# Fitting a minibinder to the loops of a ferredoxin

A leucine in a surface loop distinguished this site on the target, a ferredoxin from the TACK group of archaea. It offered its backbone to a strand of a 68-residue minibinder and its side chain to the binder's helix.

Target sequence: MPYIYADPSRCTGCEICVLTCSFTYFKVLNPKKARLRVVRMEPAIDLVIACRNCEKAPCMEACPNEAIKRTSKGIIVIDEGRCDGCGRCIEACPLDAIHIPPNGRAPIKCVACGACVQACPVGCLKIAYSFEEAFEKRRNYAERLKEIVLNLRSGG

Starting binder: QDHGFYIEITYEHGGRPMPLRAEVPSRDRRRHLRLAARFIAYRMRRELGRDLSVEEIFRRLLREVRQQ

Modelled complex:
């Protein structure tokens, strides 16, 4: 299932991806109209929150109007014509990756379009297709940190 | 929201005006304007080769909001 992955070791928290997203879909610069967001985690780690298009999609199971469906490419989409704005999908998402934009009737979420990947000034974003690919990058980062700490303790 | 403002910033690219519209809510006004200023500075550098100060863009945006 395709989704936007951000390497937390490289993200600067600049939010250019957020404004790129809002401009792509709404033609305005408004972070509340973006389909992804950046959350600051202490100490000084910035995380990109975007829908993962989960295999088990709690948002689809929660929708009483069958407005939420999966495309052949594995992207979860919300049919605004069927959606009544009840917000059950928002409450069901374990990642808090779904929200109703200002003046919106239906929720929005990341659909892995890649516009943010092209815009990132430090190149920390990519479209990932499996948990193992994303997990490998996190593991490599952790191993590098361990080596740095061990070198410092050994008096290098 | 009821107290929000819309501003348009126009710059030229290839001799054509290119408007950028920002929505500036009453709450979080300064944060919203700073993000917009950063985005504009980045885009101007990437697309037009122009290095503009984020701070100068931010102050220009503040003046636009005051005129509304």
């Amino acid at each position: 299932m395709p989704y936007i992955y951000a390497d937390p070791s490289r993200c600067t928290g600049c939010e250019i991806c957020v404004l790129t997203c809002s401009f792509t879909y709404f033609k305005v610069l408004n972070p509340k109209k973006a389909r992804l967001r950046v959350v600051r985690m202490e100490p000084a780690i910035d995380l990109v929150i975007a829908c993962r298009n989960c295999e088990k999609a709690p948002c689809m199971e929660a929708c009483p109007n069958e407005a939420i469906k999966r495309t052949s490419k594995g992207i979860i989409v919300i049919d605004e014509g069927r959606c009544d704005g009840c917000g059950r999908c928002i409450e069901a998402c374990p990642l808090d990756a779904i929200h109703i934009p200002p003046n919106g009737r239906a929720p929005i979420k990341c659909v892995a379009c890649g516009a943010c990947v092209q815009a990132c000034p430090v190149g920390c974003l990519k479209i990932a297709y499996s948990f193992e690919e994303a997990f490998e990058k996190r593991r490599n980062y952790a191993e590098r940190l361990k080596e740095i700490v061990l070198n410092l303790r050994s008096g290098g | 929201q009821d107290h929000g403002f819309y501003i348009e910033i126009t710059y030229e690219h290839g001799g054509r005006p290119m408007p950028l519209r920002a929505e500036v809510p009453s709450r979080d006004r300064r944060r919203h304007l700073r993000l917009a200023a950063r985005f504009i500075a980045y885009r101007m550098r990437r697309e037009l080769g122009r290095d503009l100060s984020v701070e100068e863009i931010f102050r220009r945006l503040l003046r636009e909001v005051r005129q509304q």

All structures and effects on binding described here came from computation, not experiment.

At the outset, Arg21 and Glu23 in the binder's second strand made backbone hydrogen bonds with that leucine, Leu29. The binder's first helix reached from a salt bridge between its Arg31 and target Glu15 to Tyr42, which rested on target Ile16, Ala119 and Pro121. Each candidate introduced one change into the best design so far, called the working design.

## Along the first helix

The binder was first changed by L35W, and predicted binding was severely impaired. Binder Leu35 had packed against target Glu15 and Pro31, but with tryptophan no reliable binding arrangement emerged. The indole ring was probably too large for the space.

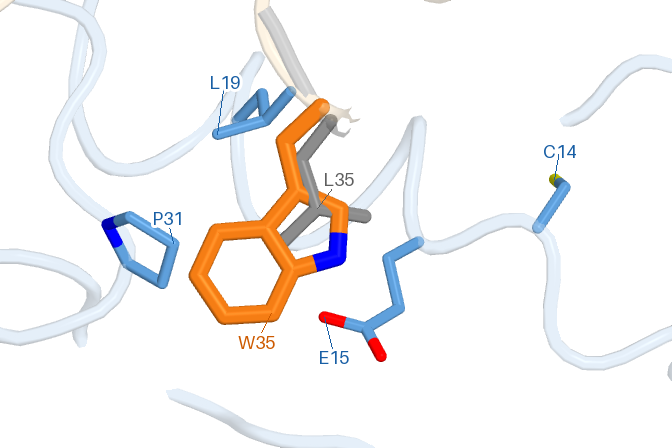
L35W beside target Cys14, Glu15, Leu19 and Pro31, with the old side chain gray, the new one orange and target residues blue. The close-ups each come from a single predicted structure, whose polar contacts are dashed; the description keeps to bonds found in a majority of the models.

R43W weakened predicted affinity. Binder Arg43 had only grazed target Phe23, and tryptophan found no lasting contact. A hydrogen bond appeared between binder His3 and target Asn103, so the contacts did not readily explain the decline.

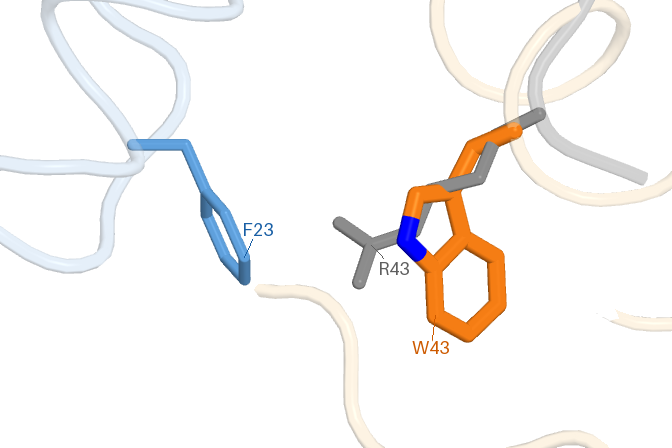
R43W beside target Phe23.

The L35D candidate, set against the unchanged starting design, was a far weaker binder in the model. Leucine's packing on target Glu15 and Pro31 gave way to an uncertain complex. Aspartate presumably removed useful hydrophobic surface while bringing a negative charge close to the glutamate.

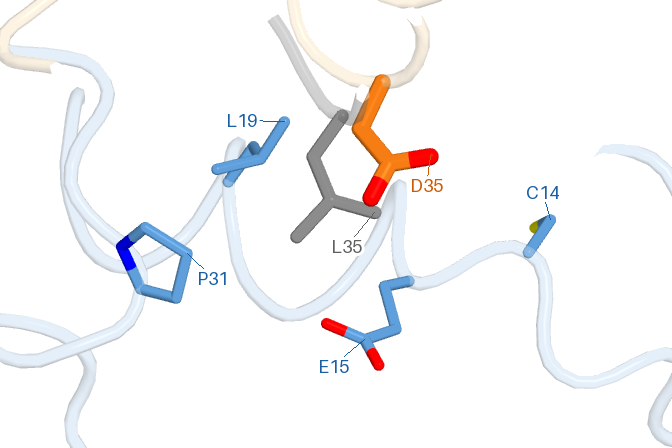
L35D beside target Cys14, Glu15, Leu19 and Pro31.

## Where strand and helix meet the leucine loop

The A22L candidate seemed, by prediction, to bind more strongly than the working design. Ala22 in the binder's second strand had scarcely reached target Leu29, whereas leucine packed against it, plausibly filling a gap beside the paired backbones. Binder Arg46 also gained a hydrogen bond to the backbone of target Gln118. The change was carried forward.

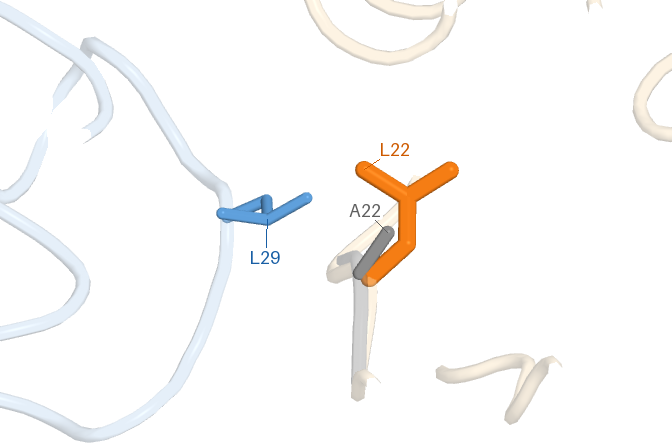
A22L beside target Leu29.

L35W, repeated on this new background, was computed to be highly unfavorable. Binder Leu35 had rested on target Glu15, and its replacement again left the binder without a dependable placement. The added strand packing apparently could not offset the bulky ring.

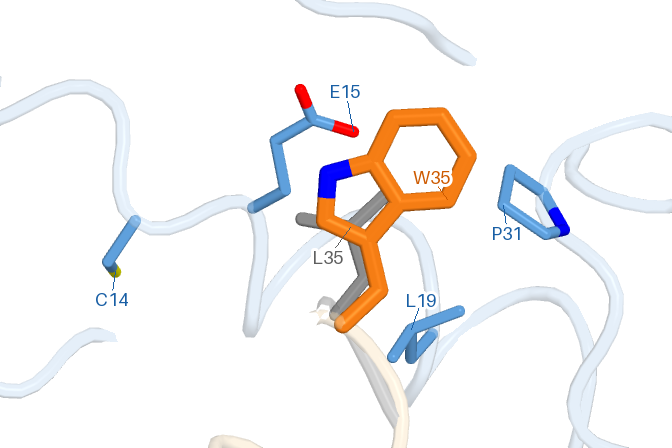
L35W on the A22L background, beside target Cys14, Glu15, Leu19 and Pro31.

The change R21N brought an impairment in modelled binding. Like arginine, asparagine at this strand position packed on target Val28 and kept the backbone hydrogen bond to target Leu29. The contacts offered no explanation, although asparagine is generally less suited to strands.

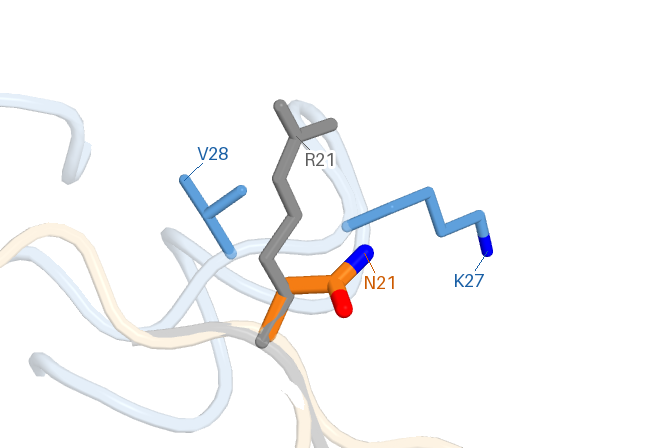
R21N beside target Lys27 and Val28.

H32I greatly weakened predicted affinity. Both histidine and isoleucine packed on target Pro31 from the binder's helix, so no lost contact accounted for the result. Shape may have mattered, since a flat ring can lie against proline in a way that a branched side chain cannot.

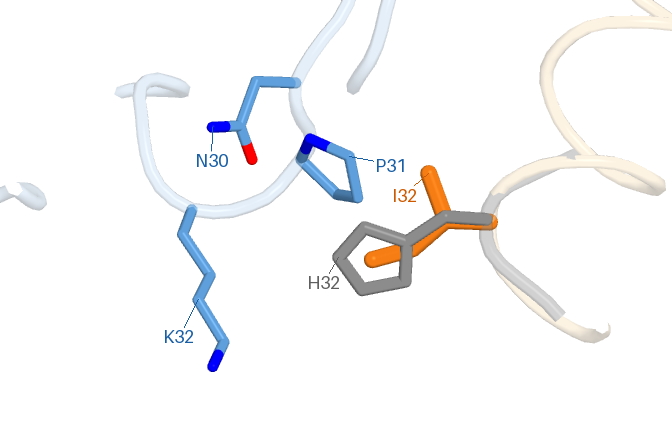
H32I beside target Asn30, Pro31 and Lys32.

## The second strand and the following loop

Compared with the working design, the L20F candidate was predicted to be a much stronger binder. Yet binder Leu20 had packed on target Phe23, while phenylalanine merely brushed it, and binder Arg38 stopped packing on target Cys14. These contacts did not explain the gain, though the ring might have steadied the binder itself. L20F joined A22L in the working design.

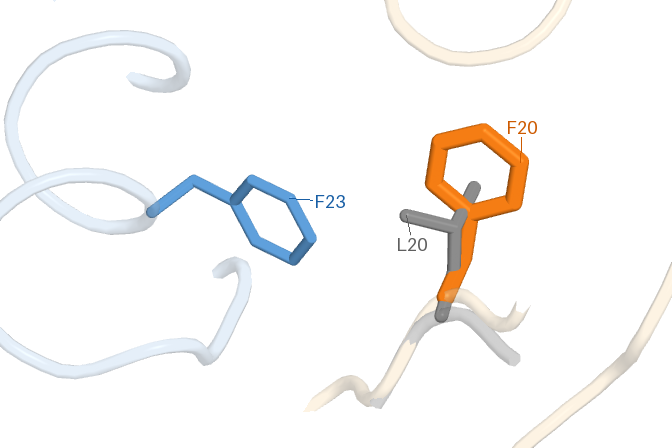
L20F beside target Phe23.

In the model, the P19K candidate appeared to bind about as strongly as the working design. Proline and lysine at this strand position both only skimmed target Phe23. Binder Phe20 gained packing on target Leu29 without evident benefit, and the change was not kept.

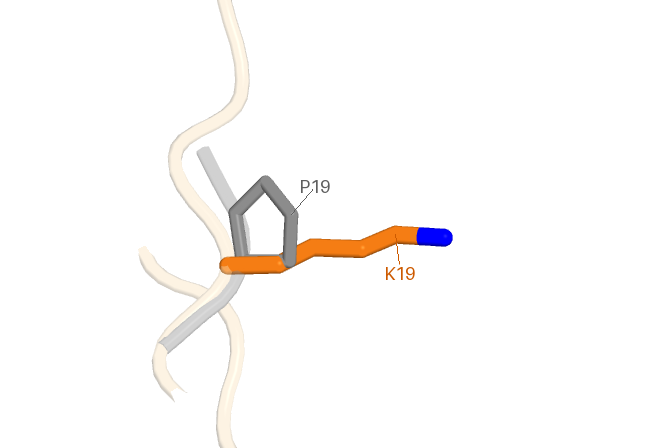
P19K, with no target residue near enough to be drawn.

R27L had essentially no computed effect and was set aside. Neither arginine nor leucine in this binder loop held a contact with the target, which probably explained why losing the charge mattered so little.

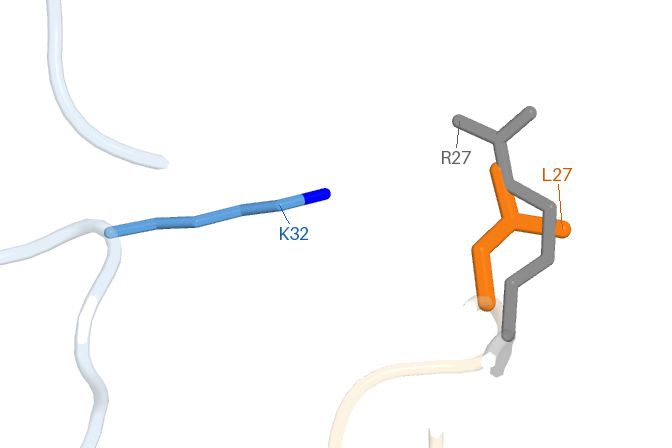
R27L beside target Lys32.

## The middle of the helix

When the binder was changed by A36L, a large impairment of predicted binding followed. Binder Ala36 had lightly touched target Leu19 and Leu29, and leucine packed on both. Other contacts appeared too: binder Tyr6 with target Lys33, binder Phe20 with target Leu29, and binder Leu35 with target Leu19.

However, binder Ile40 lost its packing on target Leu29, and binder Arg38 lost its hydrogen bond to the backbone of target Cys14. The larger side chain may have acted as a wedge, creating contacts at the expense of the overall fit.

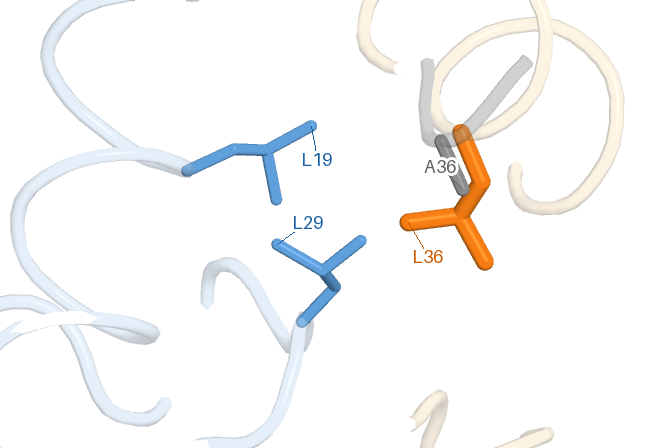
A36L beside target Leu19 and Leu29.

## The first strand

Y6I left predicted affinity much as it was. Binder Tyr6 packed on target Val28 in the working design, whereas isoleucine made no persistent contact. That packing therefore appeared dispensable.

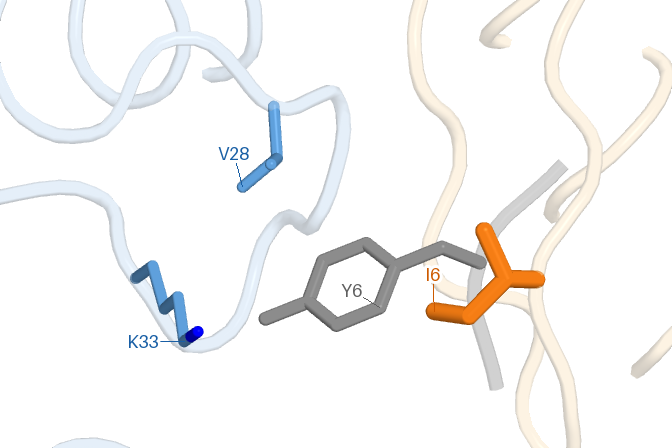
Y6I beside target Val28 and Lys33.

The Y6V candidate was modelled as roughly equivalent to the working design. Valine also gave up target Val28, while binder Arg38 regained packing on target Cys14 and binder Tyr42 lost it on target Pro121. Both replacements suit a strand, which may have made them tolerable, but neither was carried forward.

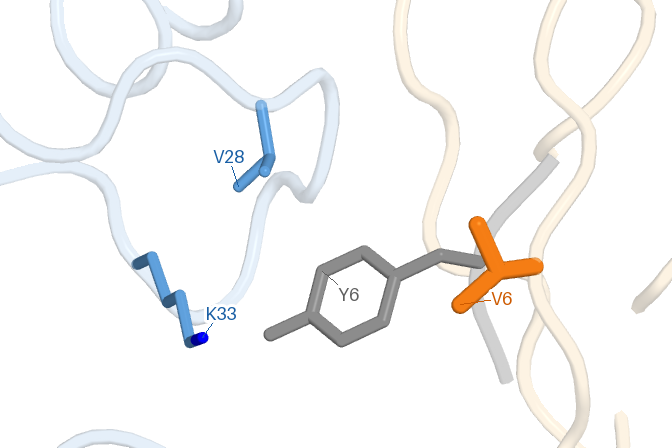
Y6V beside target Val28 and Lys33.

## The rings of the helix

The H32F candidate appeared in the prediction to bind more strongly than the working design. Binder His32 had packed on target Pro31, and phenylalanine reached target Leu29 as well. Together with the isoleucine result, this suggested a preference for a flat, nonpolar ring.

Elsewhere, binder Phe20 and Leu35 gained packing on target Phe23 and Leu19, respectively. Binder Tyr6 left target Val28, and binder Arg38 lost its hydrogen bond to the backbone of target Cys14. H32F entered the working design.

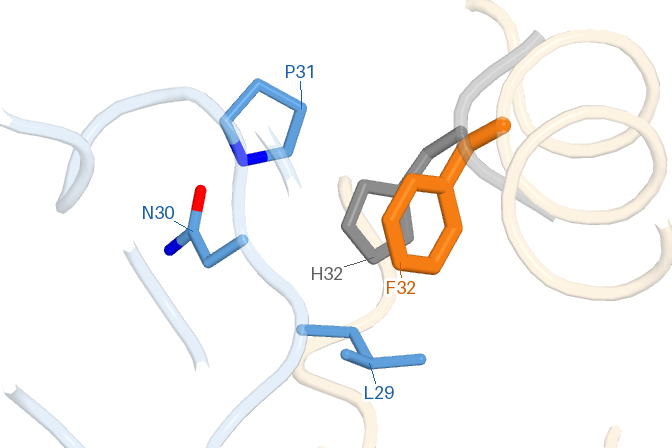
H32F beside target Leu29, Asn30 and Pro31.

Y42I was about neutral for computed binding. Binder Tyr42 had packed on target Ile16, Ala119 and Pro121 and hydrogen-bonded to the Ala119 backbone, whereas isoleucine retained only Ile16. Binder Arg31 also came near the similarly charged target Arg40. Why this cost so little was unclear, though Ile16 may have been the contact that mattered. Tyrosine was retained.

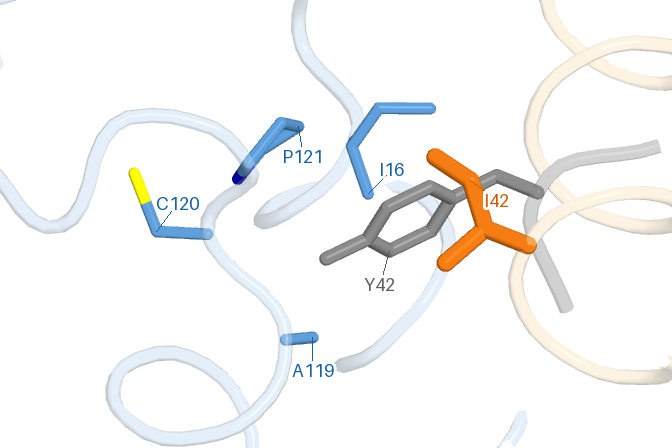
Y42I beside target Ile16, Ala119, Cys120 and Pro121.

## The paired backbone and the amino terminus

The change R21K had no net effect on predicted binding and was not adopted. Lysine preserved the packing on target Val28 and the backbone hydrogen bond to target Leu29. Because asparagine had kept the same contacts yet fared worse, length, positive charge or suitability for a strand probably counted here.

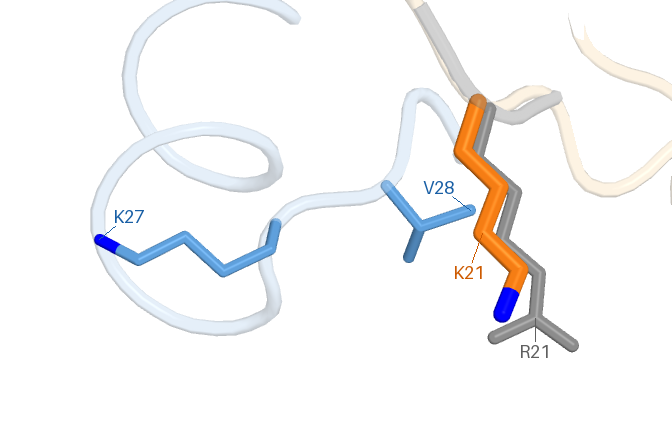
R21K beside target Lys27 and Val28.

D2Y left expected affinity essentially unchanged. Asp2, in a loop at the binder's amino terminus, had no stable partner on the target. Tyrosine packed on target Pro102, but this peripheral contact apparently added little.

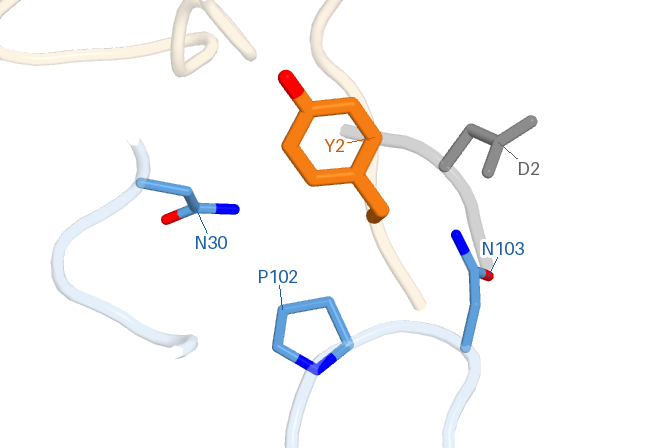
D2Y beside target Asn30, Pro102 and Asn103.

Set against the working design, the D2N candidate was a comparable binder by prediction. Asparagine, like aspartate, formed no lasting target contact, suggesting that the charge was unimportant. The binder kept Asp2.

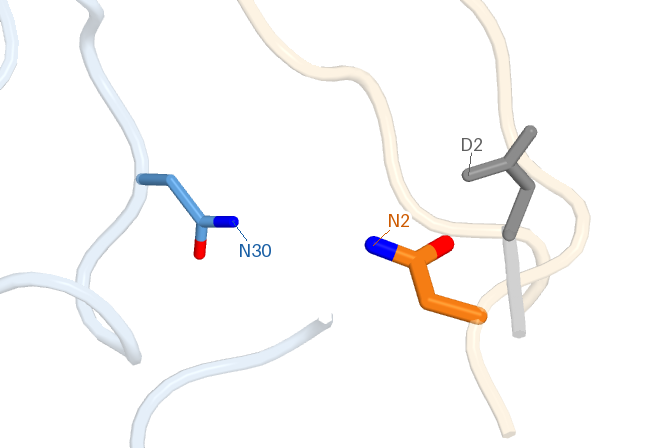
D2N beside target Asn30, with the old binder superimposed on the new pose.

## The helix face opposite Leu29

The I40R candidate seemed, as modelled, to bind far less strongly than the working design. Binder Ile40 had packed on target Leu29, and with arginine no convincing complex was obtained. A long, charged side chain was probably costly to bury in this hydrophobic cluster.

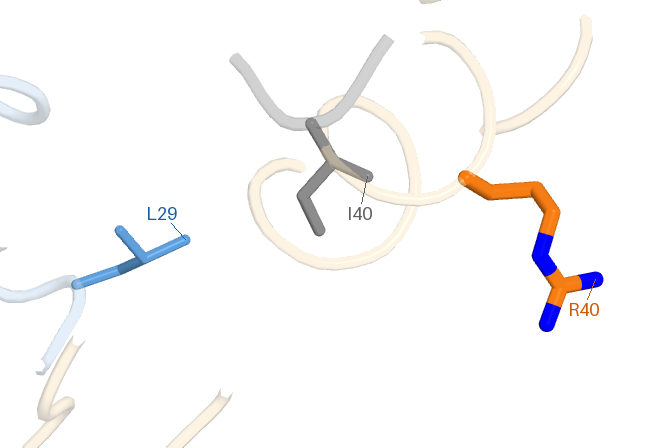
I40R beside target Leu29, with the variant superimposed on the earlier design's pose.

## The interface as a whole

The best design overall carried L20F+A22L+H32F. It was predicted to bind far better than the starting design, with a confidently modelled interface.

Final binder: QDHGFYIEITYEHGGRPMPFRLEVPSRDRRRFLRLAARFIAYRMRRELGRDLSVEEIFRRLLREVRQQ

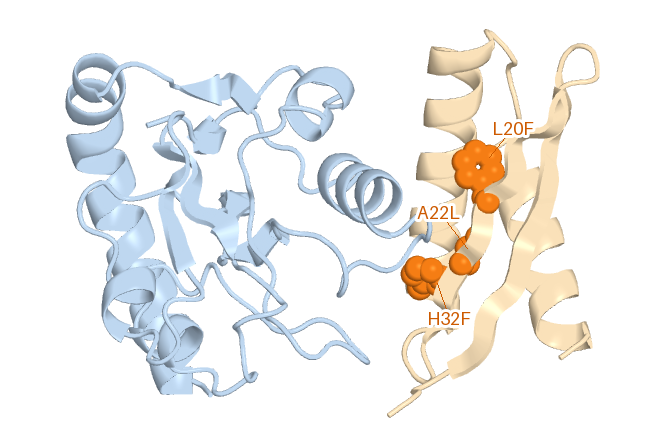
The final complex, with the target pale blue, the binder pale orange and the side chains of L20F+A22L+H32F as orange spheres.

The predictions favored a binder that paired with the backbone of target Leu29 and surrounded its side chain with nonpolar groups. Binder Arg21 and Glu23 supplied the pairing, with lysine also acceptable at 21, while Leu22, Phe32, Phe39 and Ile40 supplied the packing. Phenylalanine was preferred at binder position 20, beside target Phe23, and leucine at 35, against target Glu15 and Leu19. Salt bridges from binder Glu23 and Arg31 to target Lys33 and Glu15, respectively, were present in the final design, although these residues, like Phe39, were never varied.

Binder positions 2, 6, 19, 27 and 42 tolerated the replacements tried. The predictions disfavored asparagine at 21 and tryptophan at 43, and weighed most heavily against disturbing the close-fitting helix face with isoleucine at 32, tryptophan or aspartate at 35, leucine in place of the small Ala36, or arginine at 40.